A nanobody that binds this site on the HicA family addiction module toxin from a Bacteroidales bacterium faces a mixed surface. Strands and loops place arginines and histidines beside serines, tyrosines and isoleucines. Covering the nonpolar parts also strips water from polar groups, which then need new partners.

The target sequence is: MKFKIKINEDTSFSDIRLELENLRAAPVTEIPLNHLRKIIEFLGASEVPASGSSVRFRHHILDDHPYYHGYFQIHKIHKGGDKDQIKKNDYSRILHPTLITIIELLEK

The starting nanobody is: EVKLVESGGGLVQPGGSLRLSCAASGSTVTLVVMGWYRQTPGKQRDLVADIGDDGRTNYGDSVKGRFTISRDNTKNTVYLQMNSLKPEDTAVYYCYGFNSDNEPYWGQGTQVTVSS

All structures and binding effects described here are computed predictions, not laboratory measurements. Residues are numbered sequentially along each chain, without an antibody numbering scheme.

The starting design is the current lead until another outranks it. Its framework meets target R56, R58, H69 and Y71, its CDR2 reaches target S51 and R56, and its CDR3 lies against target Q73 to H75.

The first design carries D50M in CDR2, replacing an aspartate that hydrogen bonds to target S51 and forms a salt bridge with target R56. It is predicted to bind far more weakly. No reliable pose emerges, so new contacts cannot be assigned, but the lost charge pairing is a likely cause.

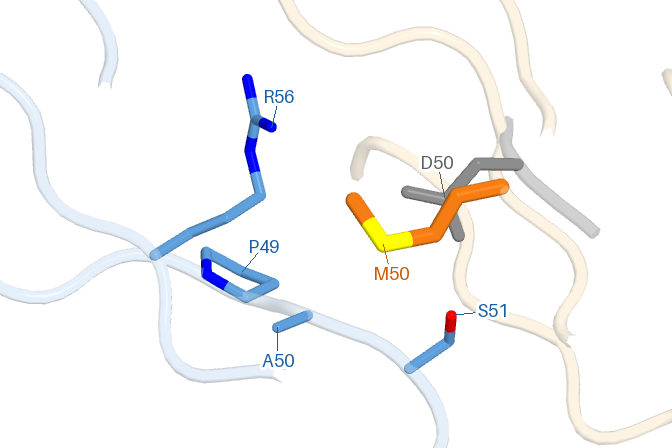
D50M near target S51 and R56, with the old side chain gray, the new one orange and target residues blue. Throughout, dashed lines are the polar contacts of just the one model drawn; the description keeps to bonds found in a majority of the models.

R56Y changes the binder's own R56, a CDR2 residue that grazes target S51 and G52. The ranking is essentially unchanged, and the mutation is dropped. Tyrosine rests against target S51, apparently adding little.

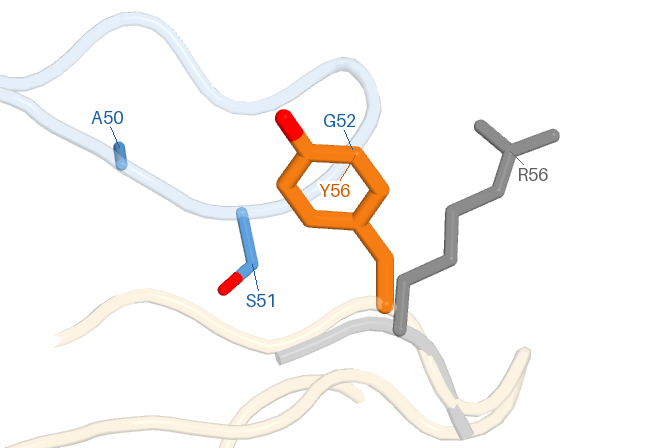
Binder R56Y beside target A50, S51 and G52.

In CDR3, N102S shortens an asparagine that hydrogen bonds to target Q73 and H75 and also touches I74 and I94. Predicted affinity increases, making this the current lead. Serine bonds to the backbone of target H75, while binder W106 loses its bond to the target Y68 backbone. A small hydroxyl side chain may fit more easily against the strand.

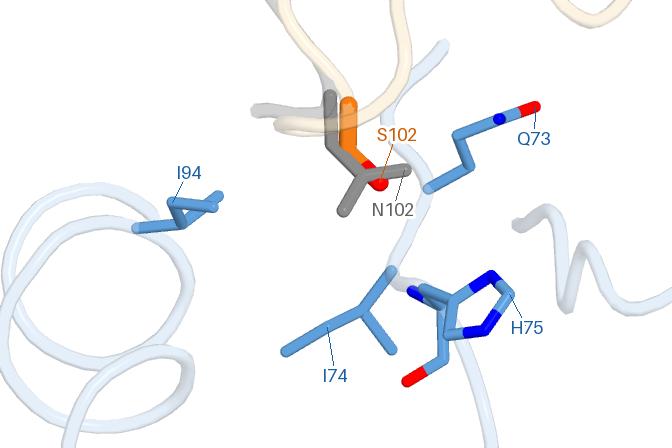
N102S among target Q73, I74, H75 and I94.

Next come V33E and P104L. In CDR1, V33 only brushes target S51, S54 and R56, while P104 in CDR3 leans on target Y67. The predicted gain is large, and both mutations enter the current lead. E33 forms a salt bridge with target R56 and hydrogen bonds to S54, Q73 and the S51 backbone. The backbone of L104 bonds to target Y67. An acid plausibly suits this polar, basic patch, and replacing proline frees a backbone NH, but the two contributions cannot be separated.

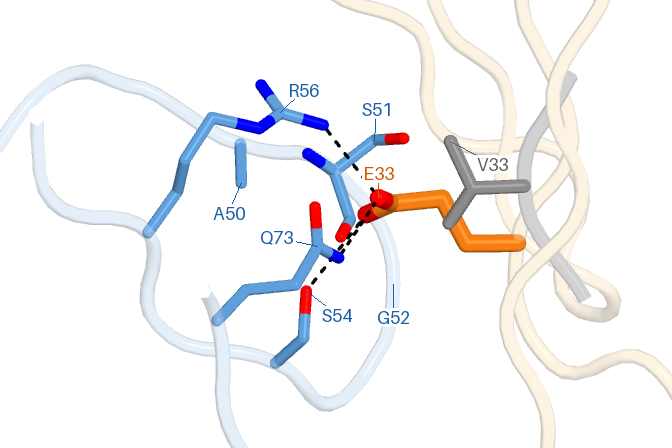
V33E with target S51, S54, R56 and Q73.

D54Q and D101L remove two acids. Binder D54 skims target G52, while D101 pairs with target K87, sits near the like-charged D90 and bonds through its backbone to target R93. This design ranks far lower. The pose shifts, Q54 has no stable partner, L101 hardly reaches target R93, and E33 loses two hydrogen bonds. Losing the lysine pairing may help unseat CDR3.

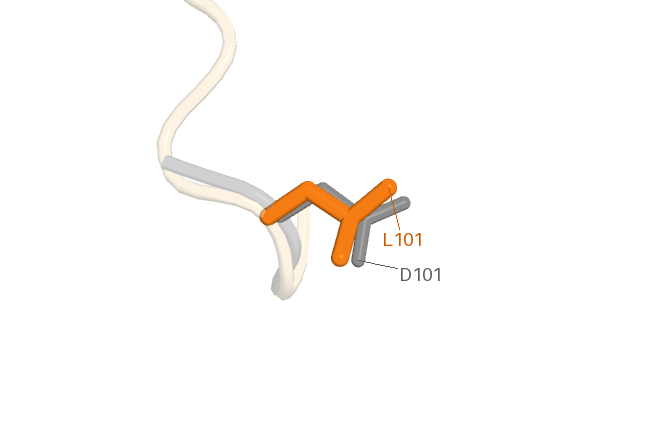
D101L, with the old binder laid onto the new pose and no target residue close enough to draw.

Another design combines I51L, F98Y and S100T. The I51 backbone bonds to target S51, F98 covers target S54 and Q73 to H75, and the S100 backbone bonds to target H75 and K87. Predicted affinity decreases sharply. Those backbone bonds disappear, and Y98 touches only target Q73, suggesting a poorer fit in both loops.

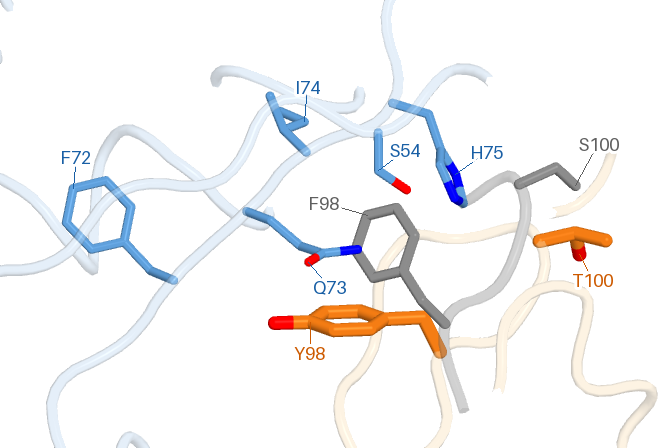
F98Y and S100T near target S54 and F72 to H75.

S100E alone alters the serine whose backbone holds target H75 and K87. By the score it is equivalent, so serine stays. Glutamate keeps both bonds, suggesting that this position works mainly through its backbone.

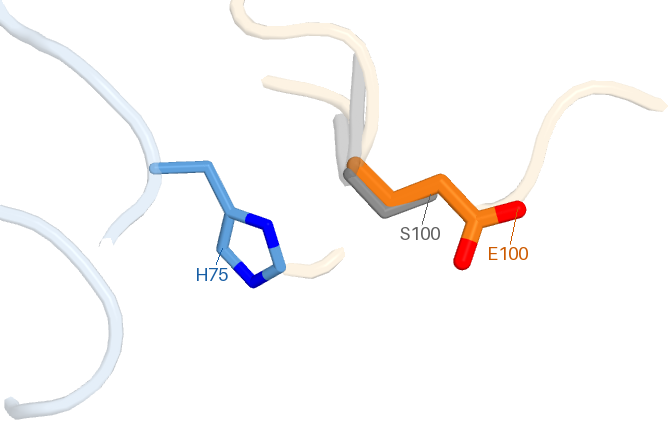
S100E beside target H75.

V32T, N99S and L104Q follow together. V32 lightly touches target G52 and H75, N99 also brushes H75, and the L104 backbone bonds to target Y67. The design is predicted to bind more tightly and becomes the current lead. T32 and the S99 backbone now hydrogen bond to target H75. Q104 keeps its backbone bond, lies against target Y67 and bonds to the target backbone at Y71 and Q73. Together these polar contacts probably outweigh the bonds lost at target S51 and S54.

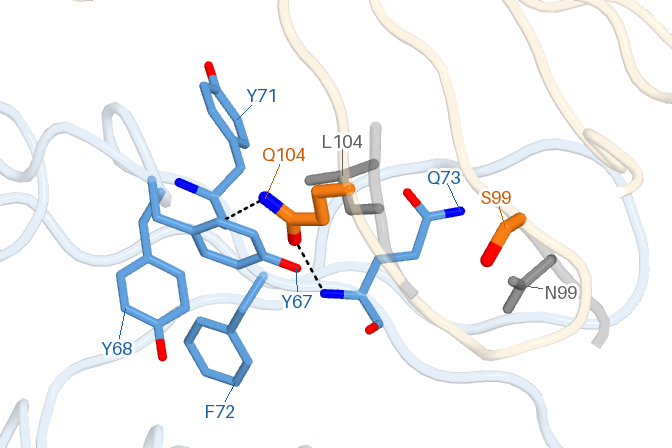
L104Q and N99S, shown with target Y67, Y68, Y71 and Q73.

F98L and D101E change the ring covering target S54 and Q73 to H75, and the acid whose backbone bonds to target R93. Predicted affinity holds steady, and neither is kept. L98 still touches target Q73 and H75, and E101 adds a salt bridge to target R93. Leucine may suffice here, or the new bridge may offset reduced packing.

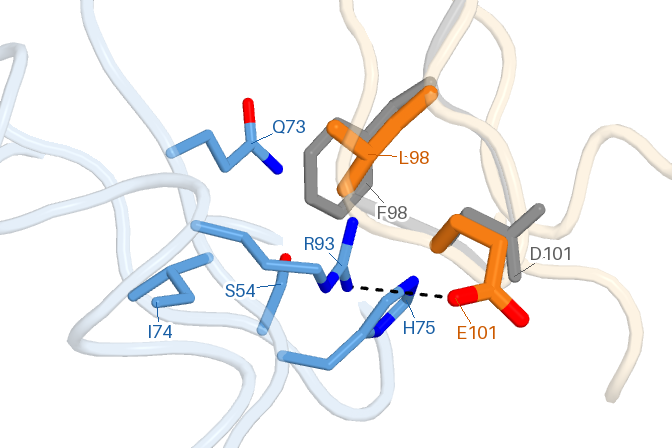
F98L and D101E with target S54, Q73, H75 and R93.

R56T and Y96L replace binder R56, whose backbone bonds to target S51, and a CDR3 tyrosine bonded to target Q73. The result is a predicted loss. T56 bonds to the target G52 backbone, but L96 makes no lasting contact. Since binder position 56 has already tolerated a change, the missing tyrosine is the likelier cause.

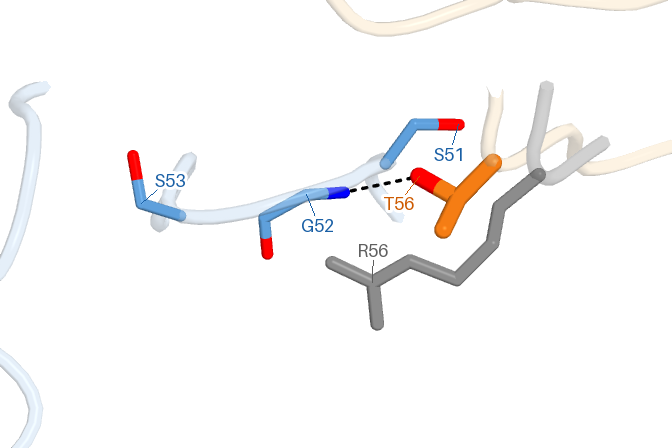
Binder R56T beside target S51, G52 and S53.

In the design with G52Q, T57L and D101Y, the first two sites graze target S51, and the D101 backbone bonds to target R93. It ranks level with the current lead, which stands. Q52 hydrogen bonds to target S51, L57 stays peripheral, and Y101 keeps the backbone bond. Binder R56 and N58 lose their bonds to target S51, so contacts seem merely to be traded.

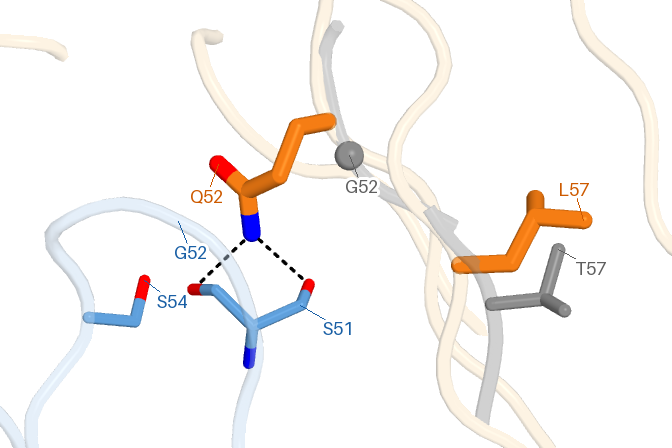
G52Q and T57L near target S51, G52 and S54.

G52N, Y96Q and S99T alter the glycine beside target S51, the tyrosine bonded to target Q73 and the serine whose backbone holds target H75. This combination is inferior by the score. N52 rests on target S51, but Q96 and T99 make only faint contact, and T32 releases target H75. The cost probably arises in CDR3.

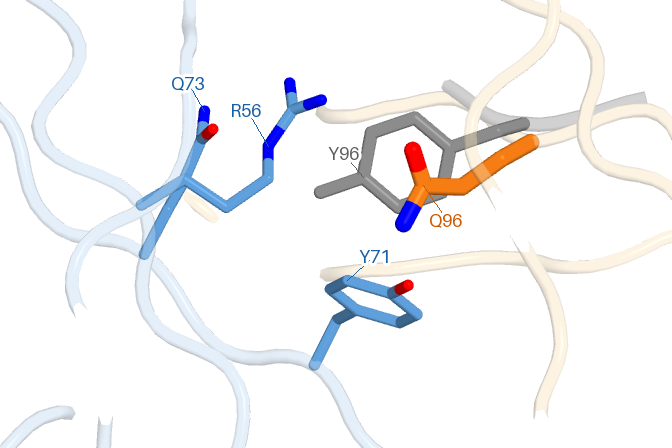
Y96Q with target R56, Y71 and Q73.

N58S and F98S shrink a CDR2 asparagine bonded to target S51 and the A50 backbone, and the ring over target S54 and Q73 to H75. The pair is predicted to bind more weakly. S58 loses both bonds, while S98 bonds to target S54 but packs only against Q73. Serine is probably too short for one or both jobs.

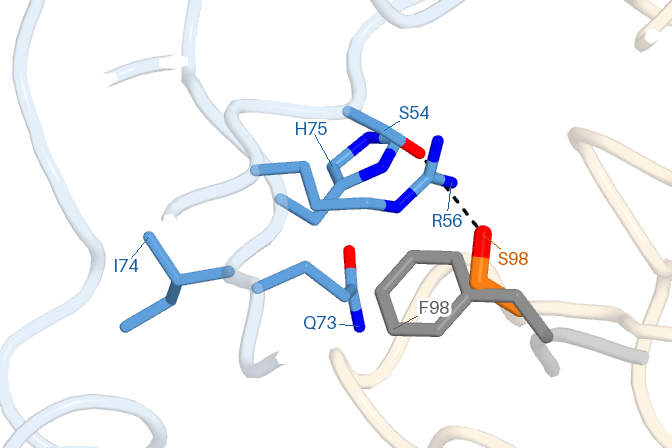
F98S among target S54, R56 and Q73 to H75.

G52N now appears alone, at the glycine that skims target S51. There is no appreciable predicted change, and glycine is retained. N52 packs against that serine as binder R56 and N58 lose their bonds to it. This apparently even exchange points to Y96Q, S99T or both as the source of the earlier loss.

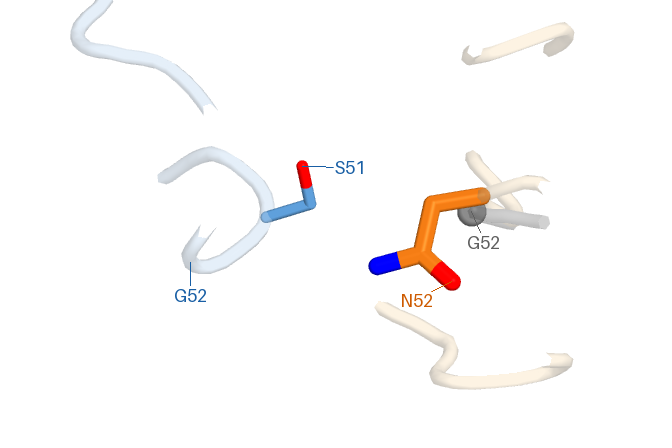
Binder G52N beside target S51 and G52.

The next design has D50Q, F98H and S102V. D50 engages target S51 and R56, F98 covers target S54 and Q73 to H75, and S102 touches target I74 and I94 while bonding to the H75 backbone. A large predicted loss follows. Q50 bonds to the target P49 backbone, H98 bonds to target S54 and H75, and V102 packs broadly without serine's bond. Both salt bridges to target R56, from D50 and E33, are gone, which probably outweighs the new contacts.

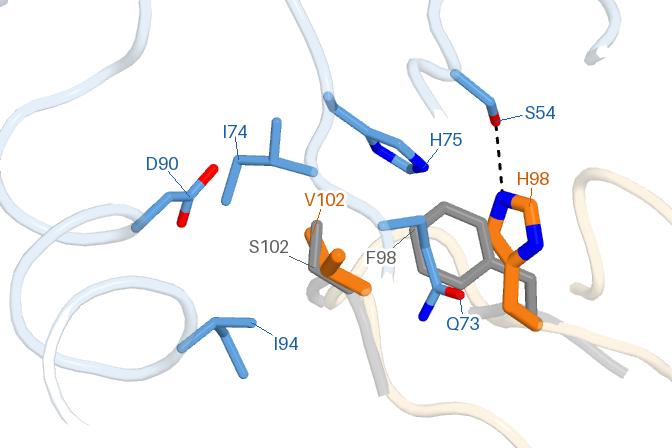
S102V and F98H with target S54, Q73 to H75 and I94.

N58W, F98T and S102I replace the asparagine bonded to target A50 and S51, the ring over target Q73 to H75, and the serine bonded to the target H75 backbone. The design ranks lower. W58 leans on target P49, T98 engages only target Q73, and I102 touches target Q73 to H75, D90 and I94. The added bulk apparently fails to repay the lost hydrogen bonds and ring packing.

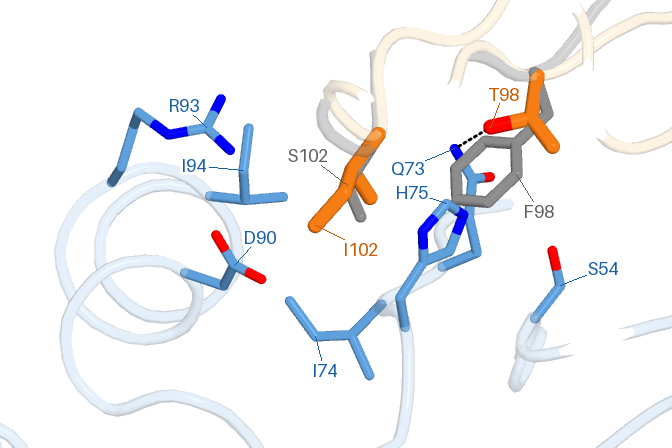
S102I and F98T near target Q73 to H75, D90 and I94.

I51F and F98Y enlarge an isoleucine that now just brushes target S51 and the phenylalanine over target S54 and Q73 to H75. Predicted affinity decreases. F51 remains marginal, while Y98 bonds to the target Q73 backbone but leaves S54 and I74. The hydroxyl may displace the ring, although both designs containing F98Y also change position 51.

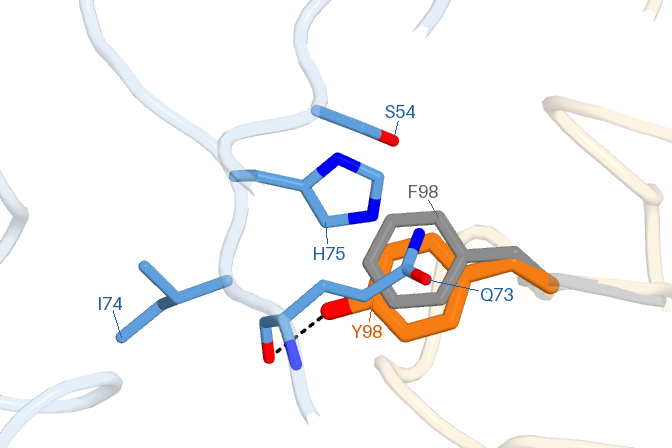
F98Y against target S54, Q73, I74 and H75.

Y96R and S99I change the tyrosine bonded to target Q73 and the serine whose backbone meets target H75. By the score, the result is far inferior. R96 keeps its bond but brings positive charge near target R56, and both I99 and T32 lose hold of target H75. Repulsion and crowding may each contribute.

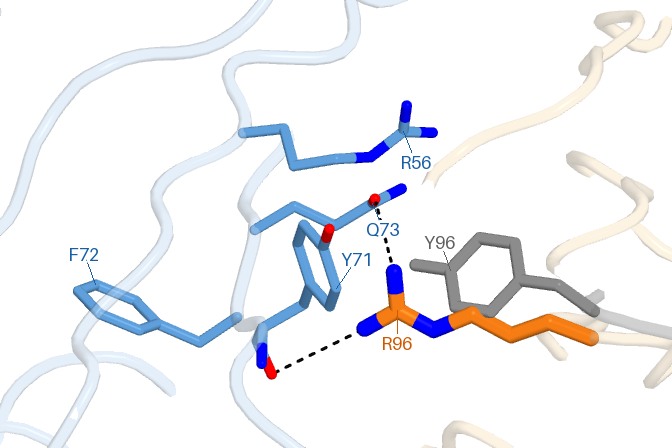
Y96R with target R56, Y71, F72 and Q73.

S99P by itself replaces that same serine, backbone bonded to target H75. It is predicted to bind much more weakly. Proline retains a backbone bond there, but T32 loses its bond to target H75 and E33 its bond to target Q73. The local contact does not explain so large a loss, though the rigid ring may distort CDR3.

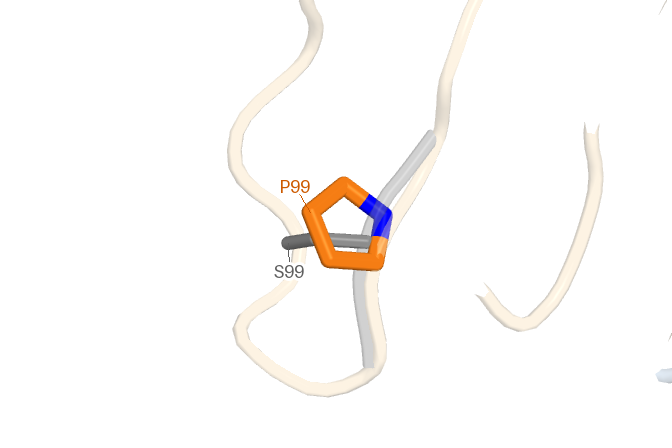
S99P, with no target residue close enough to draw.

The best design overall carries V32T, V33E, N99S, N102S and P104Q, the last reached by way of leucine. It ranks far higher than the start, and its interface is predicted with confidence.

Its sequence is: EVKLVESGGGLVQPGGSLRLSCAASGSTVTLTEMGWYRQTPGKQRDLVADIGDDGRTNYGDSVKGRFTISRDNTKNTVYLQMNSLKPEDTAVYYCYGFSSDSEQYWGQGTQVTVSS

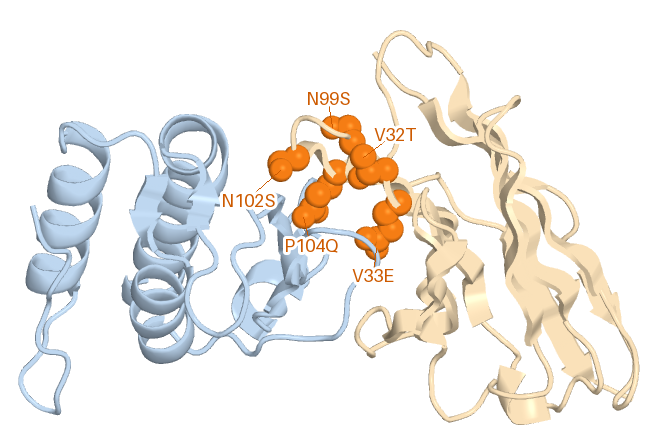
The final complex, with the target pale blue, the binder pale orange and side chains that differ from the start as orange spheres.

The predictions favor acids at binder positions 33 and 50, both paired with target R56. Along target Y71 to H75, they favor polar residues that reach the strand, with serine at 102 supported individually, and threonine at 32, serine at 99 and glutamine at 104 supported as a group. Tyrosine at 96 and a hydrophobic phenylalanine, or perhaps leucine, at 98 also appear preferred, though that evidence comes from combined mutations. Framework Y37, Q44, R45 and W106 complete the modelled interface but are never varied.

Binder positions 52, 56, 57, 100 and 101 accept some substitutions without predicted benefit. The changes to avoid are removing the acid at 50, placing proline at 99 and, less certainly, adding positive charge at 96, polar residues at 98 or branched side chains at 99 and 102.